# Reviewing a minibinder against a head fiber protein

The starting design was a 78-residue minibinder that laid two helices against a largely nonpolar surface of its target, a head fiber protein from bacteria. All structures here were predicted, and each binding outcome was computed from the modelled interface rather than measured.

Target sequence: MSQQGGVYFEQNTGDLVAPAGSKIRVAGTITPANGTQATAISDITVTGTYANDDDAIETAVNSILAALRNAGIVASS

Starting design: SAAIEYDEDGEPYVDIVVSRRREELVRDYLEQIADKVNAIGLPMSVTVEPDDDDPDMIRIRISGDPRVIFAIAIALNQ

Structure prediction before any mutation:
């Protein structure tokens, strides 16, 4: 049996499994079967006196939004 | 980094740990996102709980449809 790392389909569940350390790169978009997108959501801006904490929160939320946009789940505009 | 984890029912999730100083803002924004994603038929749930190890931190757990969780985990691991 050849050794295969990375992303695979699990036959028992039908799941697509991405083990730790694996990467998935999508050149296209991931959309619901009917092609419907959530309407666009603007990036969050966090301002205040807690610069490092505020920056981390802003980055995390905006990375999530960017991921949803890149996957085609949320509209870009 | 955030990795996809699976709960005891097999539902995928990712956890994010951030400062609790903006808990209400983060929760409200992520819930707004989840509401819009749910509206198009893709389950997405957001829960916010105090971090087990650091009382100044919160653990944000995002769970739901594998397509949603997969996209989020990929972005958070880049």
């Amino acid at each position: 049996m050849s050794q295969q790392g990375g992303v695979y389909f699990e036959q028992n569940t039908g799941d697509l499994v991405a083990p730790a350390g694996s990467k998935i790169r999508v050149a296209g978009t991931i959309t619901p079967a009917n092609g419907t997108q959530a309407t666009a959501i603007s990036d969050i801006t966090v301002t205040g006196t807690y610069a490092n904490d505020d920056d981390a929160i802003e980055t995390a939320v905006n990375s999530i939004l960017a991921a949803l946009r890149n996957a085609g789940i949320v509209a870009s505009s | 980094s955030a990795a996809i984890e699976y709960d005891e029912d097999g539902e995928p999730y990712v956890d994010i740990v951030v400062s609790r100083r903006r808990e209400e803002l983060v929760r409200d924004y992520l819930e707004q996102i989840a509401d819009k994603v749910n509206a198009i038929g893709l389950p997405m749930s957001v829960t916010v709980e105090p971090d087990d190890d650091d009382p100044d931190m919160i653990r944000i757990r995002i769970s739901g449809d594998p397509r949603v969780i997969f996209a989020i985990a990929i972005a958070l691991n880049q």

The binder's first helix ran along target I41, I44, V46, I57, V61 and L65, and its second met target I24, I30, I64, A67 and L68. In the loop before the first helix, binder R21 and R22 formed salt bridges with target D53 and D54, respectively. Each variant was made from the best design so far, called the baseline, and compared with it.

## R to D at position 22, L to M at position 30

Besides pairing with target D54, binder R22 lay against target V46 and I57 and hydrogen-bonded to the T47 backbone. Binder L30 touched target V61. Predicted affinity decreased sharply, and the starting design was kept. The variant could not be placed reliably. An aspartate facing target D54 would plausibly turn attraction into repulsion, although neither mutation was tested alone.

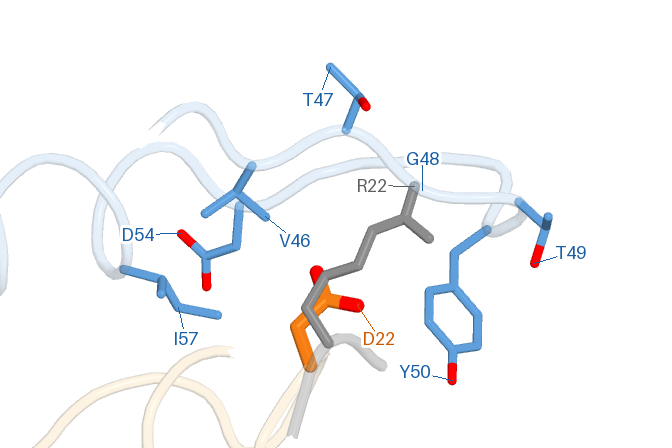
R to D at position 22, with the old side chain gray, the new one orange, and target residues including V46, T47, D54 and I57 blue. In every panel, a dashed line is a polar contact in that particular model; the text counts only contacts that most of the models share.

## I to V at position 33, F to P at position 70

Binder I33 sat against target I41 and L65, and binder F70 against target I24. The variant ranked lower and was dropped. V33 kept both partners, whereas P70 made no consistent contact. Losing the aromatic ring seems the likelier cost, though the smaller valine may have contributed.

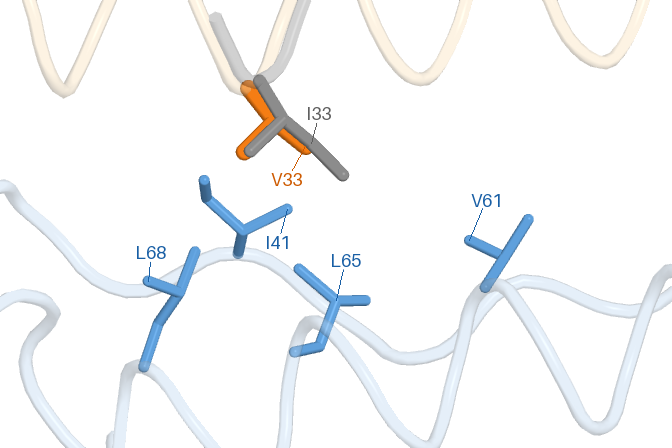
I to V at position 33, with target I41, V61, L65 and L68.

## S to N at position 19, R to Q at position 21, I to N at position 40

Binder S19 and R21 both engaged target D53, with R21 also touching target Y50. Binder I40 rested on target T36, Q37 and A38. This variant scored far below the baseline and was discarded. No dependable pose emerged. Removing a salt bridge at one end of the interface and nonpolar bulk at the other may have been too much together.

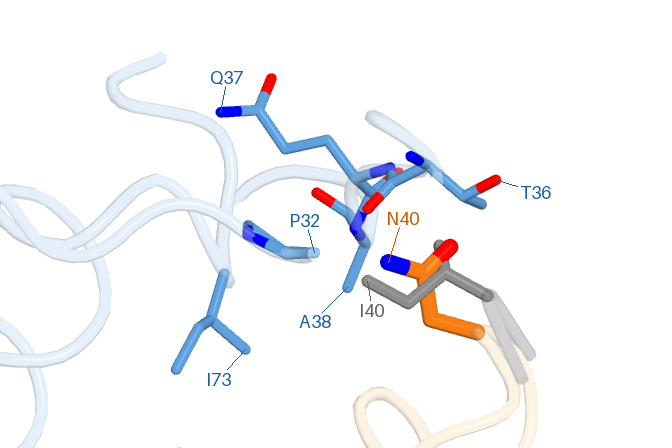
I to N at position 40, with target T36, Q37 and A38.

## V to K at position 37, V to Y at position 68

Binder V37 contacted target I73, while binder V68 only grazed target L68 and I73. The pair ranked far lower and was not kept. Its placement was uncertain, but a charge and a bulky ring probably suited this nonpolar patch less well than the compact valines.

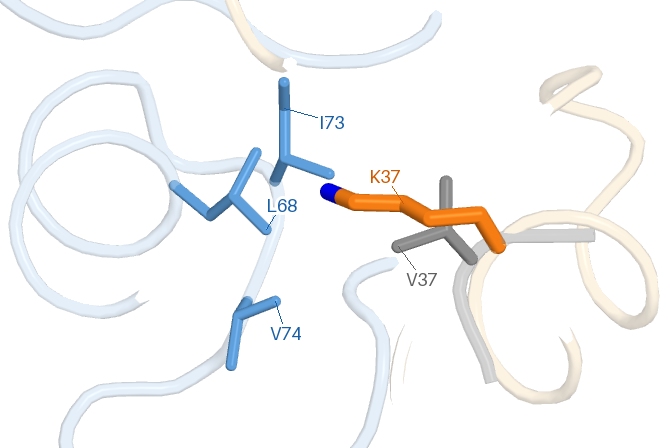
V to K at position 37, laid onto the earlier design's pose, with target L68, I73 and V74.

## R to H at position 21, K to S at position 36, I to T at position 40

Binder R21 met target Y50 and D53, and binder I40 covered target T36 through A38. Binder K36 hydrogen-bonded to target T39 and the A40 backbone and leaned on target I41. Predicted affinity was essentially unchanged, so the baseline stayed.

H21 traded the salt bridge for a hydrogen bond to target D54. S36 bonded to the target T39 backbone, and T40 touched target A38 and made a backbone hydrogen bond with N34. These bonds may have offset the losses, which included the binder S19 hydrogen bond to target D53 and binder V26 packing against target I57.

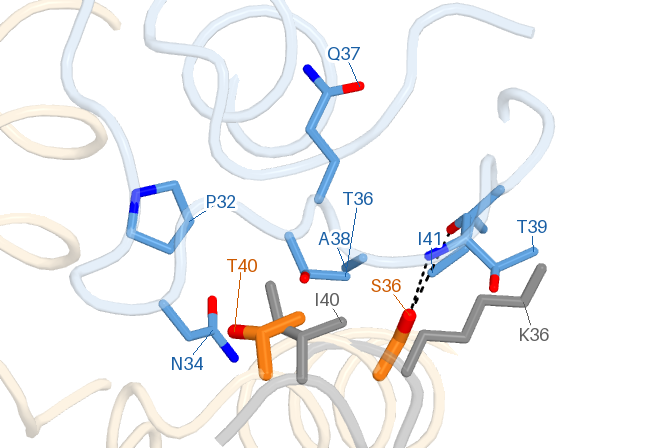
I to T at position 40 and K to S at position 36, with target N34, A38, T39 and I41.

## I to L at position 4, Q to F at position 32

Binder I4 had no regular partner, and binder Q32 only brushed target I41. Predicted affinity increased, and this variant became the baseline. F32 packed against target I41, binder L76 gained contact with target I64, and L4 still had no steady contact. A phenyl ring covers an isoleucine better than a polar amide does, making F32 the likely contributor, though it was not isolated.

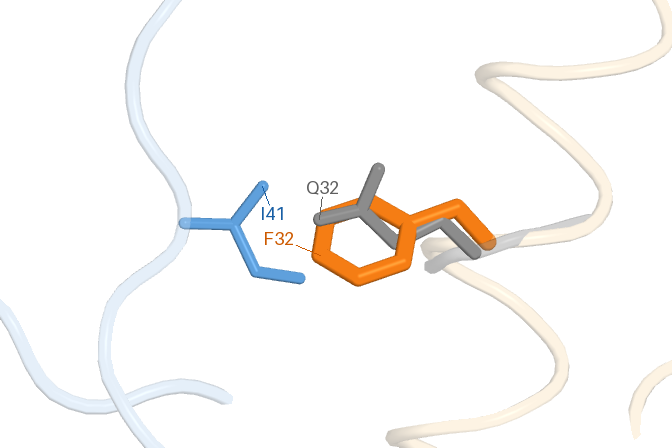
Q to F at position 32, with target I41.

## Y to L at position 29, K to E at position 36

Binder Y29 lay among target I41, I44 and V61 and hydrogen-bonded to the S42 backbone. Binder K36 bonded to target T39 and A40. The variant scored below the baseline and was set aside. L29 reached only target I44, E36 kept only packing against target I41, and binder L25 and I33 lost some contact. Neither new side chain normally donates a hydrogen bond, which may explain the decline along with the reduced packing.

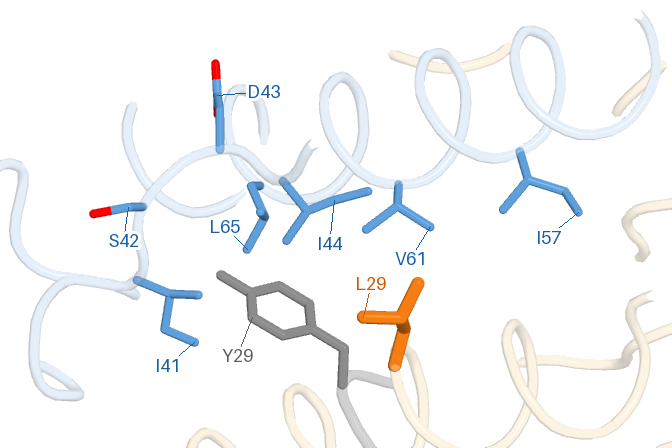
Y to L at position 29, with target I41, S42, I44 and V61.

## R to K at position 21, L to I at position 30

Binder R21 touched target Y50 and paired with D53, while binder L30 now only skimmed target V61 and I64. The variant ranked level with the baseline and was not adopted. K21 preserved both interactions and I30 packed against target V61, but binder S19 lost its hydrogen bond and binder Y29 lost target I41. These conservative mutations apparently left the overall balance intact.

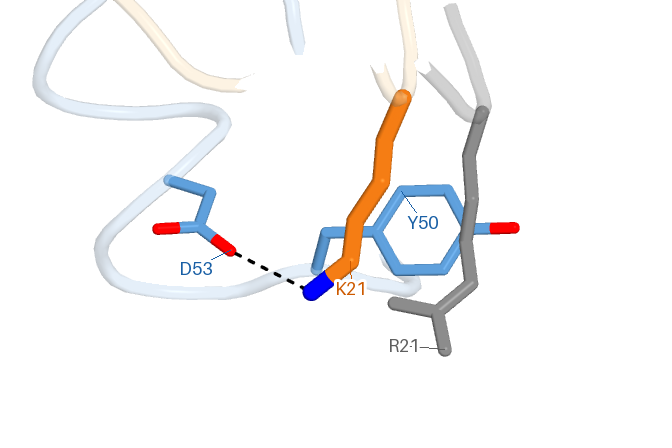
R to K at position 21, with target Y50 and D53.

## R to Y at position 21, K to W at position 36, I to T at position 40

Binder R21 engaged target Y50 and D53, binder K36 met target T39 through I41, and binder I40 covered target T36 through A38. Predicted affinity decreased steeply, leaving the baseline in place. No credible pose was found. Because T40 had appeared in a neutral variant, suspicion falls on the aromatic residues, perhaps especially a tryptophan crowding the target loop.

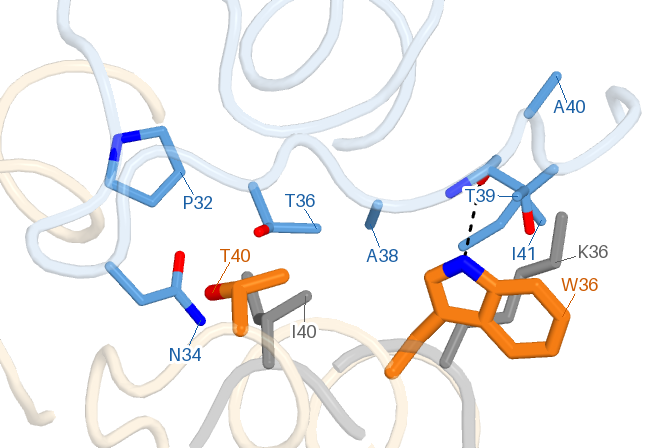
I to T at position 40 and K to W at position 36, with target A38, T39, A40 and I41.

## A to V at position 73, A to G at position 75

In the binder's second helix, A73 had no stable target contact and A75 rested on target A67. The variant scored above the baseline, and both mutations were carried forward. V73 still lacked a partner, G75 only grazed target A67, and binder I16 gained packing against target I64. The helix may have settled differently, but the local contacts do not explain the gain.

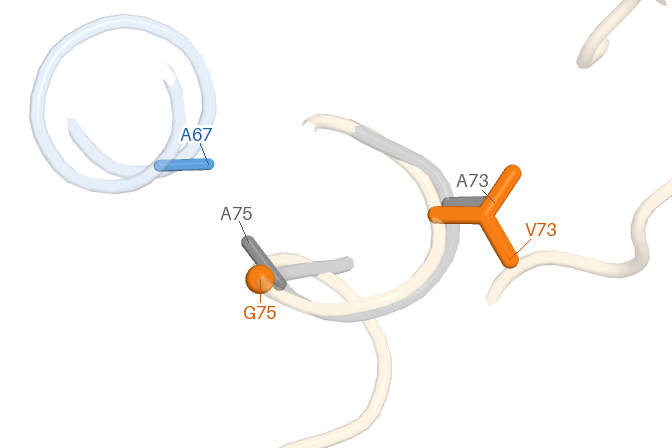
A to G at position 75 and A to V at position 73, with target A67 and the old binder laid onto the new pose.

## A to P at position 2, A to P at position 71, I to N at position 74

Binder A2 had no steady partner. Binder A71 lightly touched target A67, A71 and I73, and binder I74 brushed target I24. This variant ranked higher and became the baseline.

Binder P71 packed against target I30 and A71, and N74 against target I24 and R25, while P2 remained unengaged. Binder R67 picked up target I30 and binder L76 picked up target A60, although binder I16 lost target I64. Closer seating of the second helix is a plausible cause, but no single mutation can take the credit.

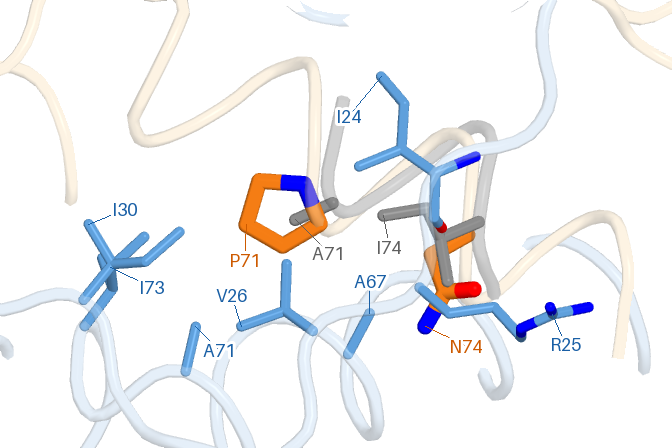
I to N at position 74 and A to P at position 71, with target I24, R25, I30 and A71.

## I to K at position 16, N to T at position 74

Binder I16 made glancing contact with target A60 and I64, and binder N74 met target I24 and R25. The variant ranked far lower and was rejected. In a shifted pose, K16 touched target A60 and T74 hydrogen-bonded to the target I24 backbone. Some packing appeared elsewhere, but binder Y6, V18 and S19 lost interactions with target A18, I57 and D53, respectively. A charge beside the nonpolar face of the target helix may have driven the shift.

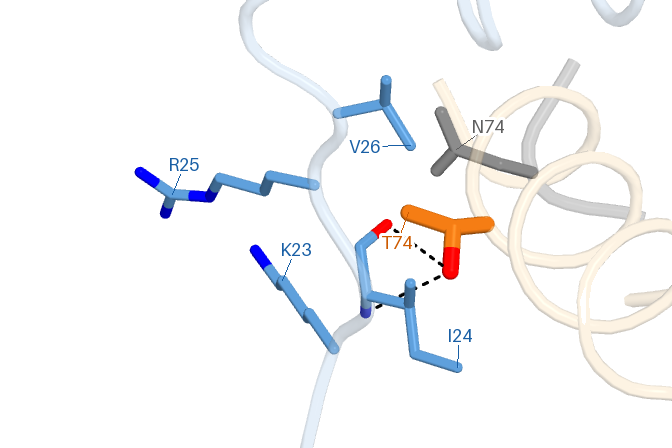
N to T at position 74, with target K23, I24, R25 and V26.

## L to F at position 30, N to Q at position 74

Binder L30 contacted target V61, and binder N74 lay against target I24 and R25. Predicted affinity decreased, and the baseline was retained. F30 reached target V61 and I64, but Q74 made no lasting contact. Binder R22 and L25 both lost target V46, and L25 also lost target I44. The larger ring may have propped up the first helix, while the longer amide may have fitted its site less well.

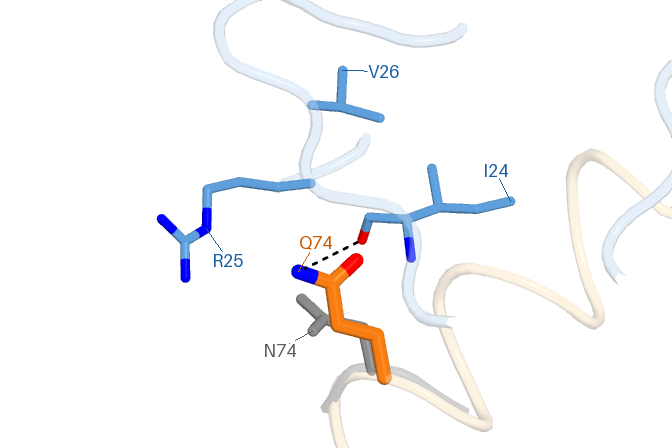
N to Q at position 74, with target I24, R25 and V26.

## Y to M at position 6, F to W at position 70

Binder Y6 touched target A18 and A20 and hydrogen-bonded to the A18 backbone. Binder F70 covered target A18 and I24. The variant scored below the baseline and was dropped.

M6 touched target A18, S22 and I24, and backbone hydrogen bonds joined binder M6 to target S22 and binder L4 to target I24. W70 moved to target V26, T29 and I30, while binder L30 lost target V61. With so much gained as well as lost, the contacts give no clear reason for the decline.

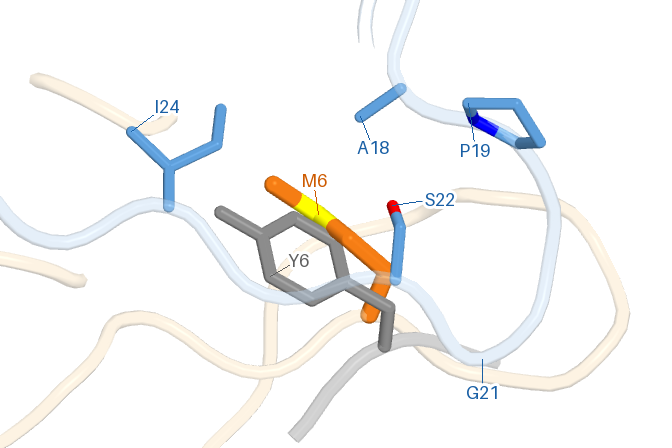
Y to M at position 6, with target A18, S22 and I24 and the old binder laid onto the new pose.

## A to H at position 3, S to R at position 19, I to Q at position 40

Binder A3 grazed target G21, binder S19 touched target D53, and binder I40 covered target T36 through A38. The variant ranked lower and was not carried forward. H3 had no steady contact, R19 formed a salt bridge with target D53, and Q40 hydrogen-bonded to target N34 while touching P32, Q37 and A38. The new polar interactions may not have repaid the cost of shedding water.

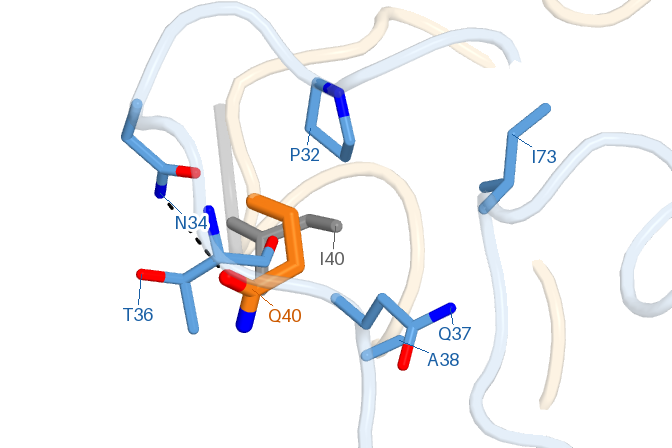
I to Q at position 40, with target P32, N34, Q37 and A38.

## R to K at position 21, R to F at position 67

In this baseline, binder R21 rested on target Y50 without its earlier salt bridge, and binder R67 lay against target I30. Predicted affinity held about steady, and the baseline was kept. K21 retained target Y50 and restored the bridge to D53, whereas F67 only skimmed target L16 and I73. The gain and loss may have cancelled, or both may have mattered little.

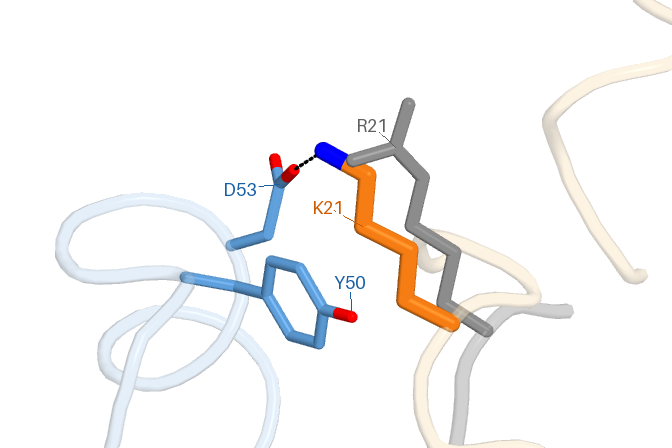
R to K at position 21, with target Y50 and D53.

## V to P at position 18, Y to F at position 29

Binder V18 touched target I57. Binder Y29 packed against target I44 and V61 and bonded to the S42 backbone. The variant scored far below the baseline and was discarded. The pose moved, with P18 meeting target A56, I57 and A60, F29 keeping only target I44, and binder S19, R21 and R22 losing contacts. Proline may have distorted the binder strand, and phenylalanine lacks the hydroxyl for the S42 bond, but their effects cannot be separated.

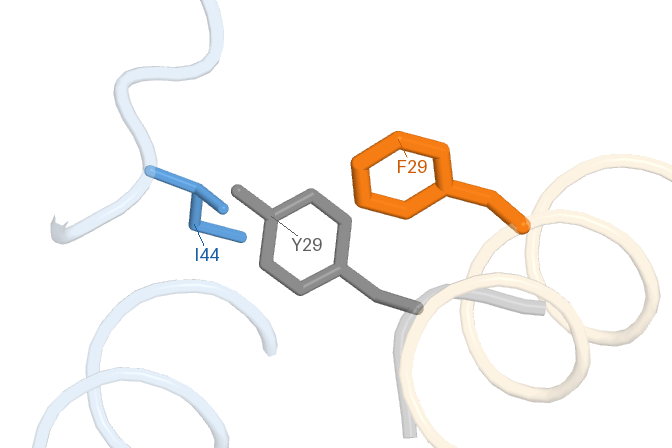
Y to F at position 29, with target I44 and the old binder laid onto the new pose.

## The final design and what the predictions favor

The best design combined I to L at position 4, Q to F at position 32, A to V at position 73, A to G at position 75, A to P at positions 2 and 71, and I to N at position 74. It ranked far higher than the start, and its interface was predicted with confidence.

Final design: SPALEYDEDGEPYVDIVVSRRREELVRDYLEFIADKVNAIGLPMSVTVEPDDDDPDMIRIRISGDPRVIFPIVNGLNQ

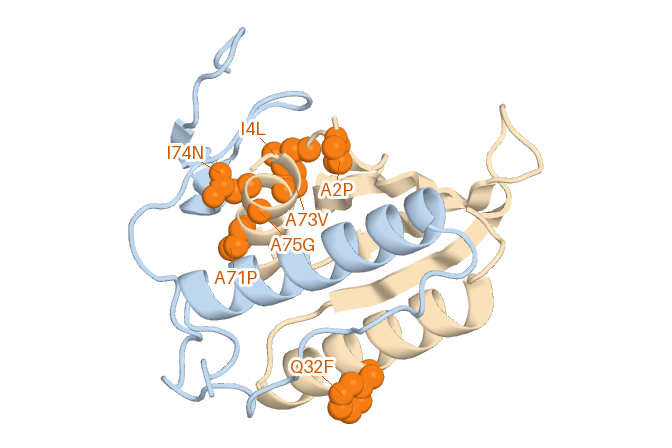
The final complex, with the target pale blue, the binder pale orange, and side chains that differ from the start as orange spheres.

The predictions favor a continuous nonpolar face on the binder's first helix, formed by L25, V26, L30, F32, I33, V37 and I40. Within that face, they favor tyrosine at position 29 for both packing and a hydrogen bond to target S42, and a lysine or small hydrogen-bond donor at position 36. Near the target's acidic pair, they favor keeping binder R22, while position 21 accepted lysine or histidine.

On the binder's second helix, the favored combination is F70, P71, I72, V73, G75 and L76, with N74 beside target I24 and R25. Binder Y6 and V18 extend the interface to target A18 and I57.

Because mutations were always combined, the cautions remain inferences. The predictions disfavor acidic residues at binder positions 22 and 36, lysine at 16 and 37, larger rings at 30, 36, 68 and 70, and proline at 18 or 70. They favor preserving how the whole binder sits over adding a local bond or contact.